# A minibinder against a helical surface of a tetratricopeptide repeat protein

A phenylalanine projects from one helix of the target, a tetratricopeptide repeat protein from Bacteroidota, with leucines and lysines nearby. An 84-residue minibinder was modelled against this surface. All structures described here, and every gain, loss or lack of change in binding, came from computation rather than measurement.

Target sequence: MKDELNGSLVMVIDRQNPGAAARIGLMGEINIDQNSAHVSFGDLHREIVDANDIRVLKDRSSLYRDLLSKTADIDLGDFKTLFKINMLQDRGDPASILEAYHLLQNNPSAINSATDILSDFQRATQPLHPEALKVFSR

Starting binder: EEELEEFEEELEEFLDELMSRFGGRGRRKVEKLKEAIRRGESEEEILELVFDLAKVLFRLGDEDIAEELLDYFLRYLRARRRRR

The binder initially met the target with its third and fourth helices. From helix 3, F51, A54, K55 and F58 gathered around that phenylalanine, target F83. From helix 4, L70 also touched it, while L74 lay against target T71, L76 and F79. Mutations always refer to the binder. Each round modified the best design so far, the current lead, and was judged against it.

## The contact face of helix 3

The E48K+F58S variant's affinity was estimated to be close to that of the starting design, which remained the current lead. Binder E48 had rested on target L68, and F58 on target F83, K84 and M87. Serine offers much less nonpolar surface, but the variant could not be placed reliably, so the tie was weak evidence that F58 was dispensable.

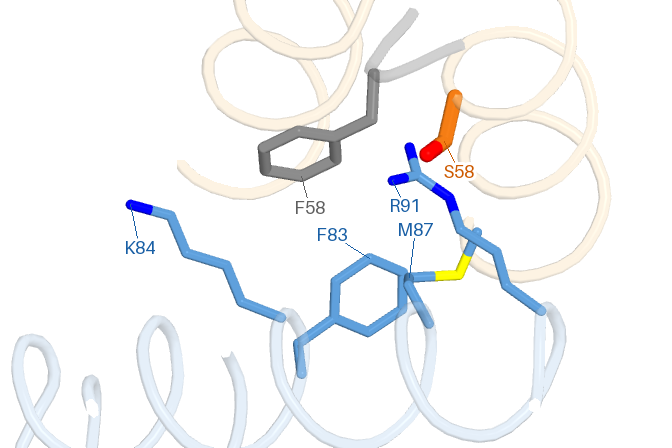
The F58S mutation beside target F83, K84, M87 and R91, with the old side chain gray, the new one orange and target residues blue. The close-ups each come from a single predicted structure, whose polar contacts are dashed; the text goes by what most predictions agree on, which may be fewer bonds.

When L47Y+E48V was introduced, predicted affinity fell, and the pair was dropped. Both original residues had touched target L68, with L47 also reaching target T71. The new binding arrangement was uncertain, leaving the loss unexplained.

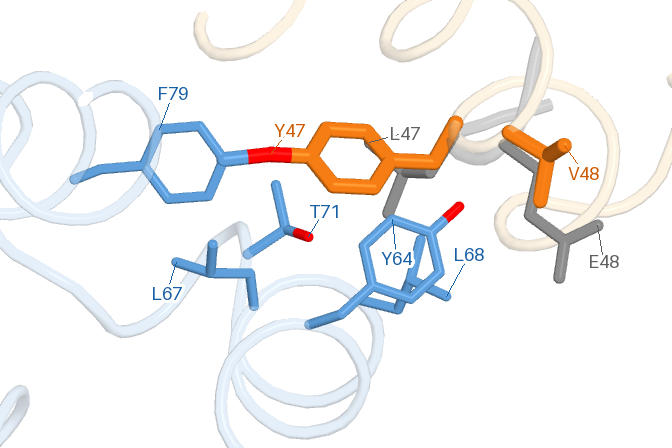
L47Y+E48V with target Y64, L67, L68, T71 and F79.

Applied to the current lead, F58I+E63V was predicted to disfavor binding and was not kept. Binder E63, on helix 4, had only grazed target K84. Branched isoleucine may have fitted over target F83 and M87 less well than a flat ring, but no dependable model emerged, and either mutation could have been responsible.

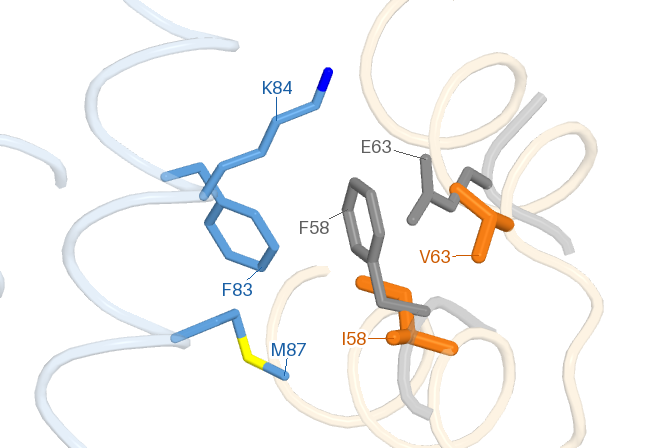
F58I+E63V near target F83, K84 and M87.

The L47F variant's estimated affinity was about that of the current lead, which stayed in place. The ring kept target L68, left T71 and reached Y64, L67 and F79. Binder E48 and F51 meanwhile lost target L68, so the added bulk seemed to redistribute packing without improving it.

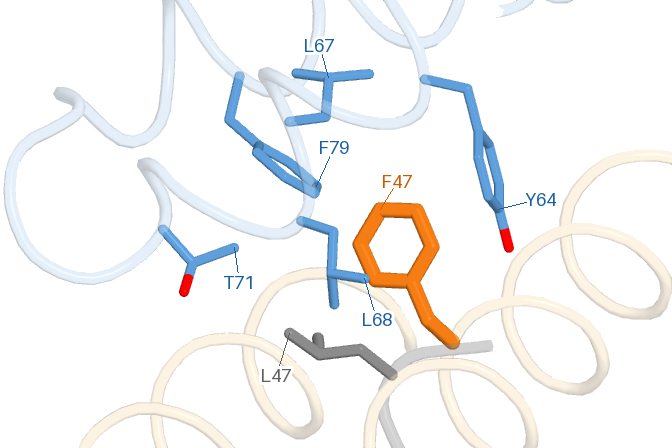
L47F among target Y64, L67, L68, T71 and F79.

With L47A in the binder, predicted affinity held, and the current lead was again unchanged. Alanine still touched target L68, though no longer T71. Since both a ring and a methyl group were tolerated, size at this position apparently mattered little.

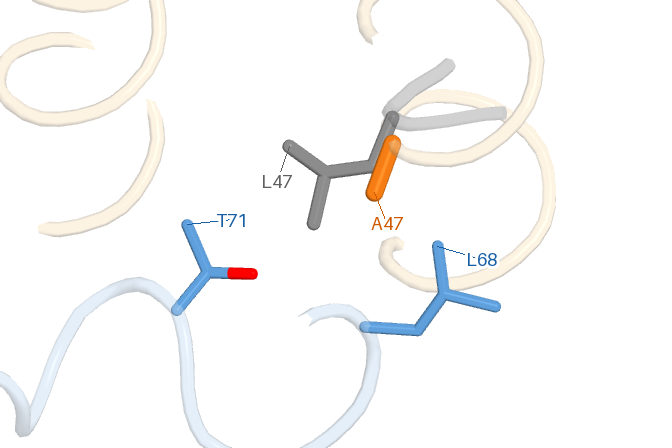
L47A beside target L68 and T71.

## Helix 4 and the surface around target F79

L74Y was predicted to favor binding, and the variant became the current lead. Tyrosine preserved leucine's contacts with target T71, L76 and F79, extended to the target's loop residues I74 and D75, and hydrogen-bonded to the backbone of I74. The gain probably arose because one side chain could both cover nonpolar surface and satisfy an exposed backbone group.

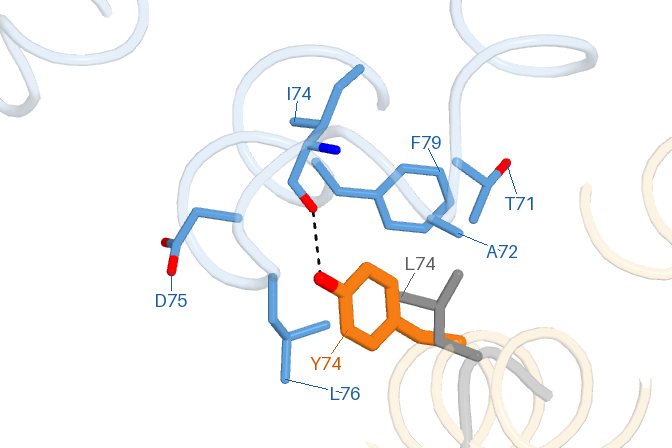
L74Y with target T71, A72, I74, D75, L76 and F79.

The E48K+L70F variant's affinity was estimated to be higher still, and both mutations were carried forward. Lysine lay on target L68 as glutamate had. Phenylalanine retained target F79 and F83 and added K80, while binder Y74 gained a hydrogen bond to the backbone of target T71. Binder K55 lost its salt bridge to target D90. Fuller packing by the ring was a plausible cause of the gain, although L70F was never tested alone.

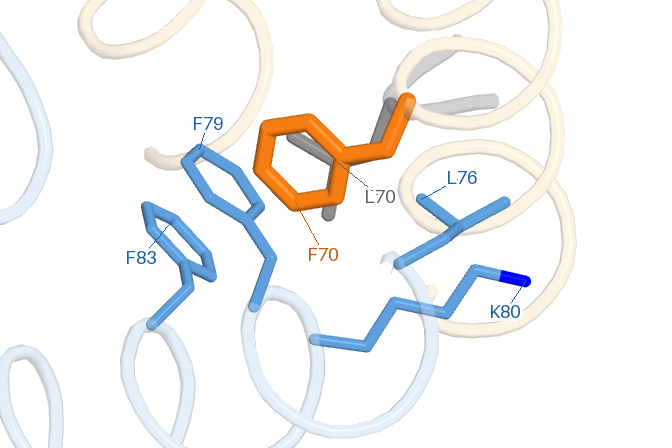
L70F against target L76, F79, K80 and F83.

When F70Y was introduced, predicted affinity fell sharply, and the current lead kept F70. The only addition was a hydroxyl, yet the complex could no longer be modelled with confidence. The space bounded by target F79, K80 and F83 may have lacked room for that group, or a partner to repay its loss of water.

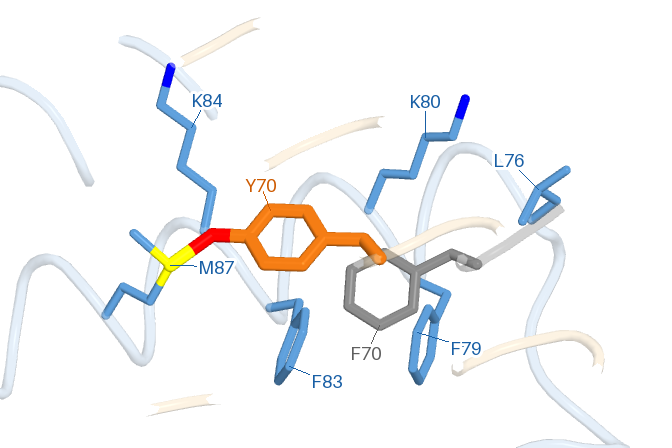
F70Y with target L76, F79, K80, F83, K84 and M87.

Y74L+R81G was computed to disfavor binding strongly and was discarded. Leucine could not make the tyrosine's hydrogen bonds to the backbone of target T71 and I74. Glycine removed the side chain that had lain on target A72 and may have loosened helix 4. The new placement was unreliable, but the loss agreed with the earlier benefit of Y74.

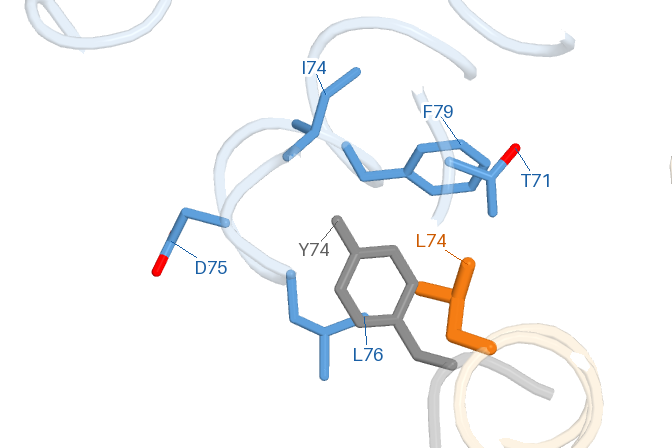
Y74L beside target T71, I74, D75, L76 and F79.

The K55E+Y74E variant's affinity was estimated to be lower than that of the current lead, and it was set aside. Binder K55 had packed on target F83 and M87, close to the like charge of target R60. In a shifted complex, E55 formed a salt bridge with that arginine, but E74 touched only target L76. The new charge pairing apparently could not offset the lost packing and backbone hydrogen bonds.

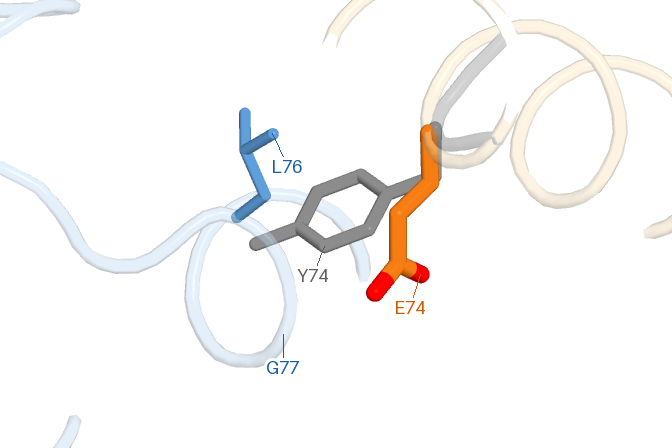
Y74E near target L76 and G77, with the old binder superposed on the new placement.

## Peripheral and supporting positions

With R59G+R78M in the binder, predicted affinity dropped steeply, and neither mutation was kept. Binder R59 had only brushed target M87, and R78 had no persistent contact. Methionine gained target A72, while binder Y74 lost its hydrogen bond to target T71. These small changes hardly explained so large a loss; glycine may have destabilized helix 3.

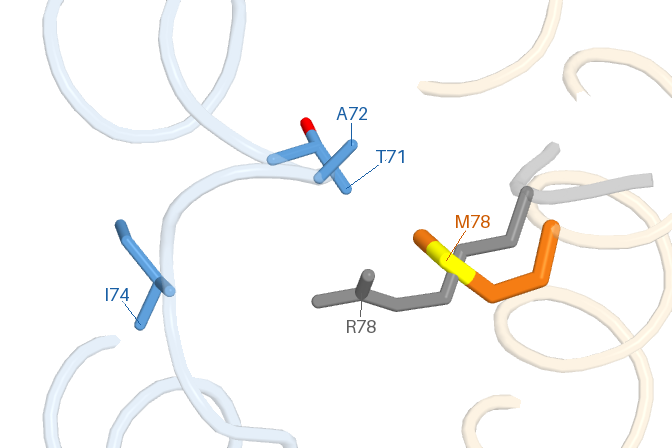
R78M near target T71, A72 and I74.

V50A was predicted to disfavor binding and was rejected. Neither valine nor alanine made lasting contact with the target, so the interface offered no explanation. Valine may have supported the binder's own helix packing.

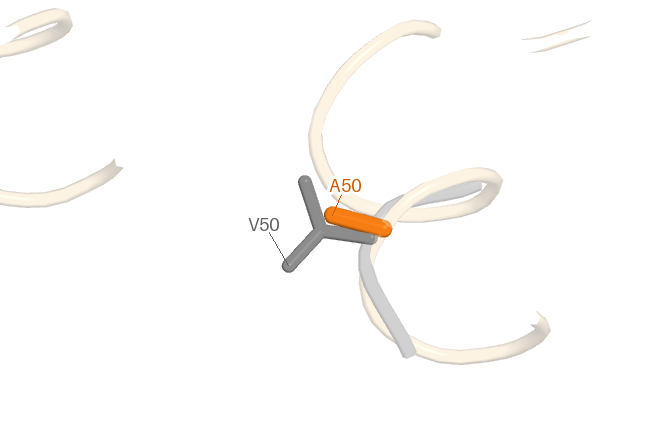
V50A, with no target residue near enough to be drawn.

## The surroundings of target F83 and K80

The L47A+A54G+E67S variant's estimated affinity exceeded that of the current lead, which it replaced. Alanine 47 touched only target T71, and glycine 54 scarcely reached target F83. Serine 67 hydrogen-bonded to target K80, whereas glutamate had packed there and paired with target K84. Binder F51 exchanged target F79 for N86, F73 reached target T71, and L77 reached target A72. Smaller side chains may have let the helices settle closer, but no single mutation could be credited.

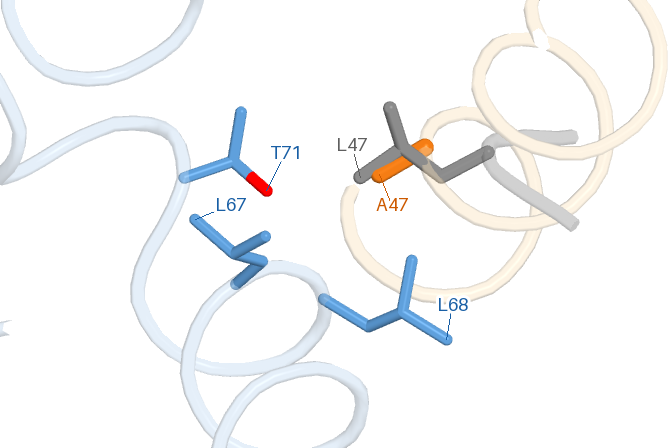
L47A with target L67, L68 and T71.

When K48R+F51Y+S67V was introduced, predicted affinity fell a long way, and the current lead stood. Arginine kept the contact with target L68, and tyrosine preserved the ring's packing while hydrogen-bonding to target N86. Valine touched target K80 but could not hydrogen-bond to it, and binder F70 lost that lysine. Disruption there, or the cost of burying a hydroxyl at position 51, could have contributed.

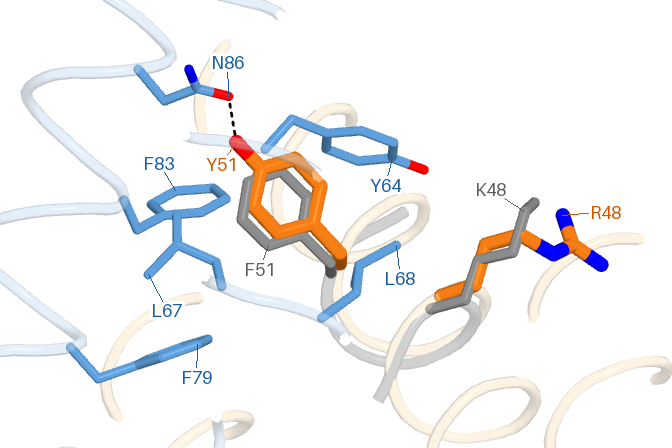
F51Y and K48R with target Y64, L67, L68, F79, F83 and N86.

F51Q was computed to disfavor binding and was not retained. Glutamine hydrogen-bonded to target N86 and the backbone of F83, but gave up target Y64, L67 and L68, and the binder shifted. Polar bonds appeared to be a poor substitute for a ring spanning this nonpolar patch.

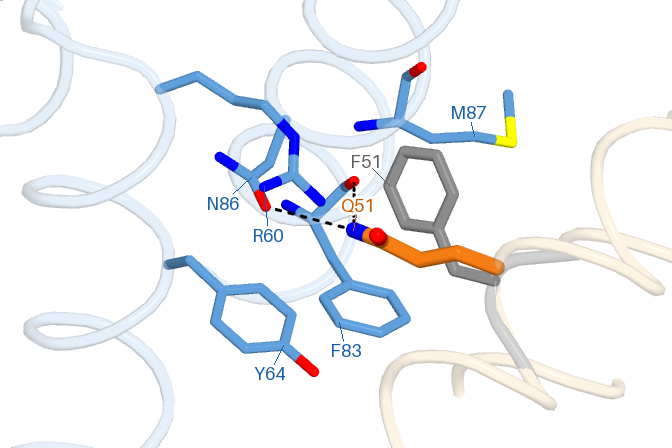
F51Q with target R60, Y64, F83, N86 and M87, the old binder superposed on the new placement.

The F58G+E63D variant's affinity was estimated to be far below that of the current lead, and it was dropped. Aspartate kept the salt bridge to target K84 but not glutamate's packing. Glycine left target F83 and K84 and only grazed M87, while binder R59 lost a salt bridge to target D90. Lost coverage and a more flexible helix were possible causes, though the uncertain tie with F58S cautioned against blaming ring removal alone.

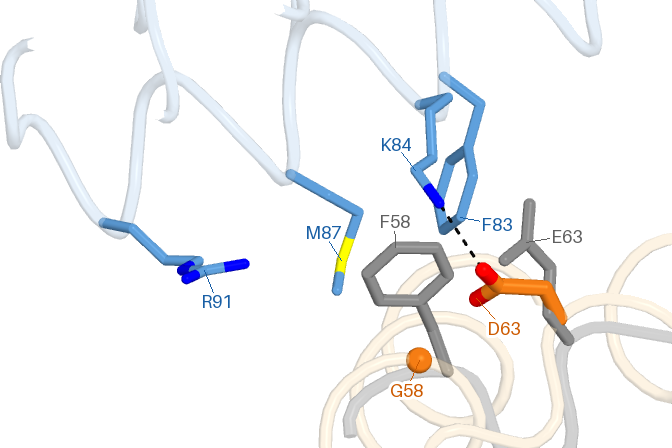
F58G+E63D near target F83, K84, M87 and R91.

## The rim near target A72

With E44Q+L77K+R81K in the binder, predicted affinity fell, so the current lead was retained. Glutamine made only faint contact with target L68 and S69, where glutamate had packed. Lysine 77 traded packing on target T71 and A72 for a hydrogen bond to the T71 backbone, which binder Y74 no longer bonded. Lysine 81 lost arginine's contact with target A72 and its salt bridge to target D73. Together, these changes probably loosened the rim.

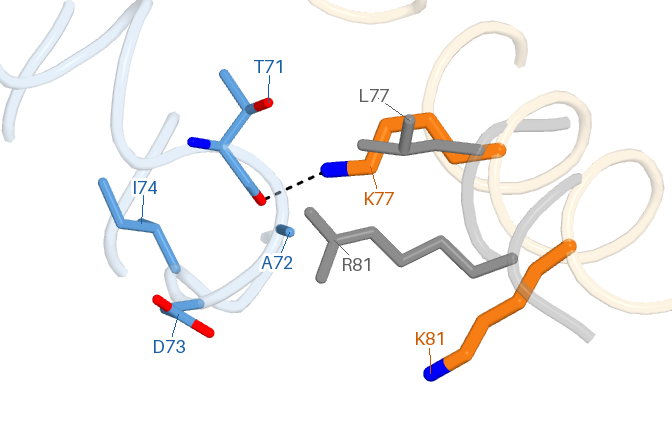
L77K and R81K beside target T71, A72, D73 and I74.

E43D was predicted to be roughly binding-neutral and was not adopted. Glutamate had only skimmed target A72, and the shorter aspartate made no regular contact. Binder R81 lost its salt bridge to target D73, suggesting that this pair contributed little by itself.

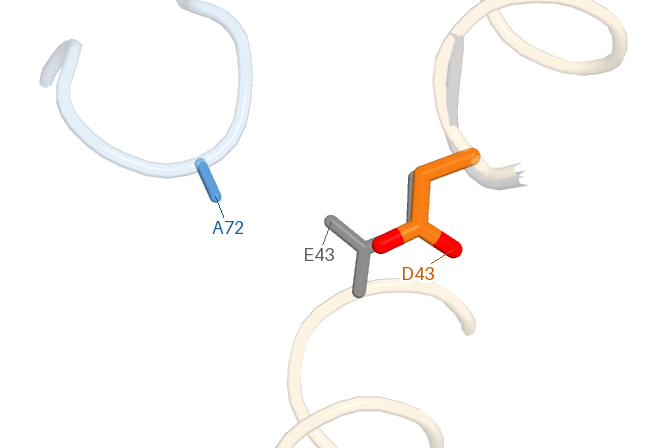
E43D near target A72.

## What the target wants from a binder

The best design came from round 13 and carried L47A+E48K+A54G+E67S+L70F+L74Y. Its interface was modelled confidently, and it was predicted to bind far better than the starting design.

Final binder: EEELEEFEEELEEFLDELMSRFGGRGRRKVEKLKEAIRRGESEEEIAKLVFDLGKVLFRLGDEDIASELFDYFYRYLRARRRRR

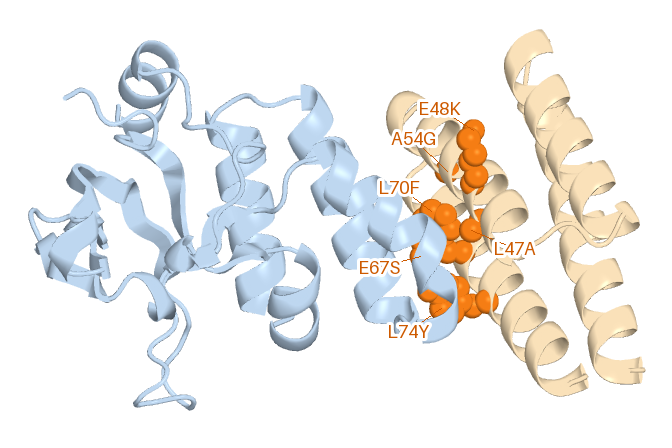
The whole final complex, with the target pale blue, the binder pale orange and side chains that differ from the start as orange spheres.

The predictions favored aromatic residues matched to their surroundings. Binder position 51 suited phenylalanine across target Y64, L67, L68 and F83, as did position 70 against target F79, K80 and F83. Position 74 suited tyrosine, which packed on target L76 and F79 while hydrogen-bonding to the backbone of T71 and I74. Phenylalanine at 58, over target F83, K84 and M87, was also favored, on less clear evidence.

Around this core, the preferred design had small residues at binder positions 47 and 54, a small polar residue at 67 facing target K80, and leucine at 77 over target T71 and A72. Binder R59, E63, D71 and R81 complemented target D90, K84, K80 and D73, respectively.

The predictions argued against a hydroxyl on binder F70, polar replacements for F51, loss of Y74 and trimming of V50. Glycine was accommodated at 54, but combinations placing it at 58, 59 or 81 fared very poorly. New hydrogen bonds or salt bridges did not rescue designs that gave up broad nonpolar packing.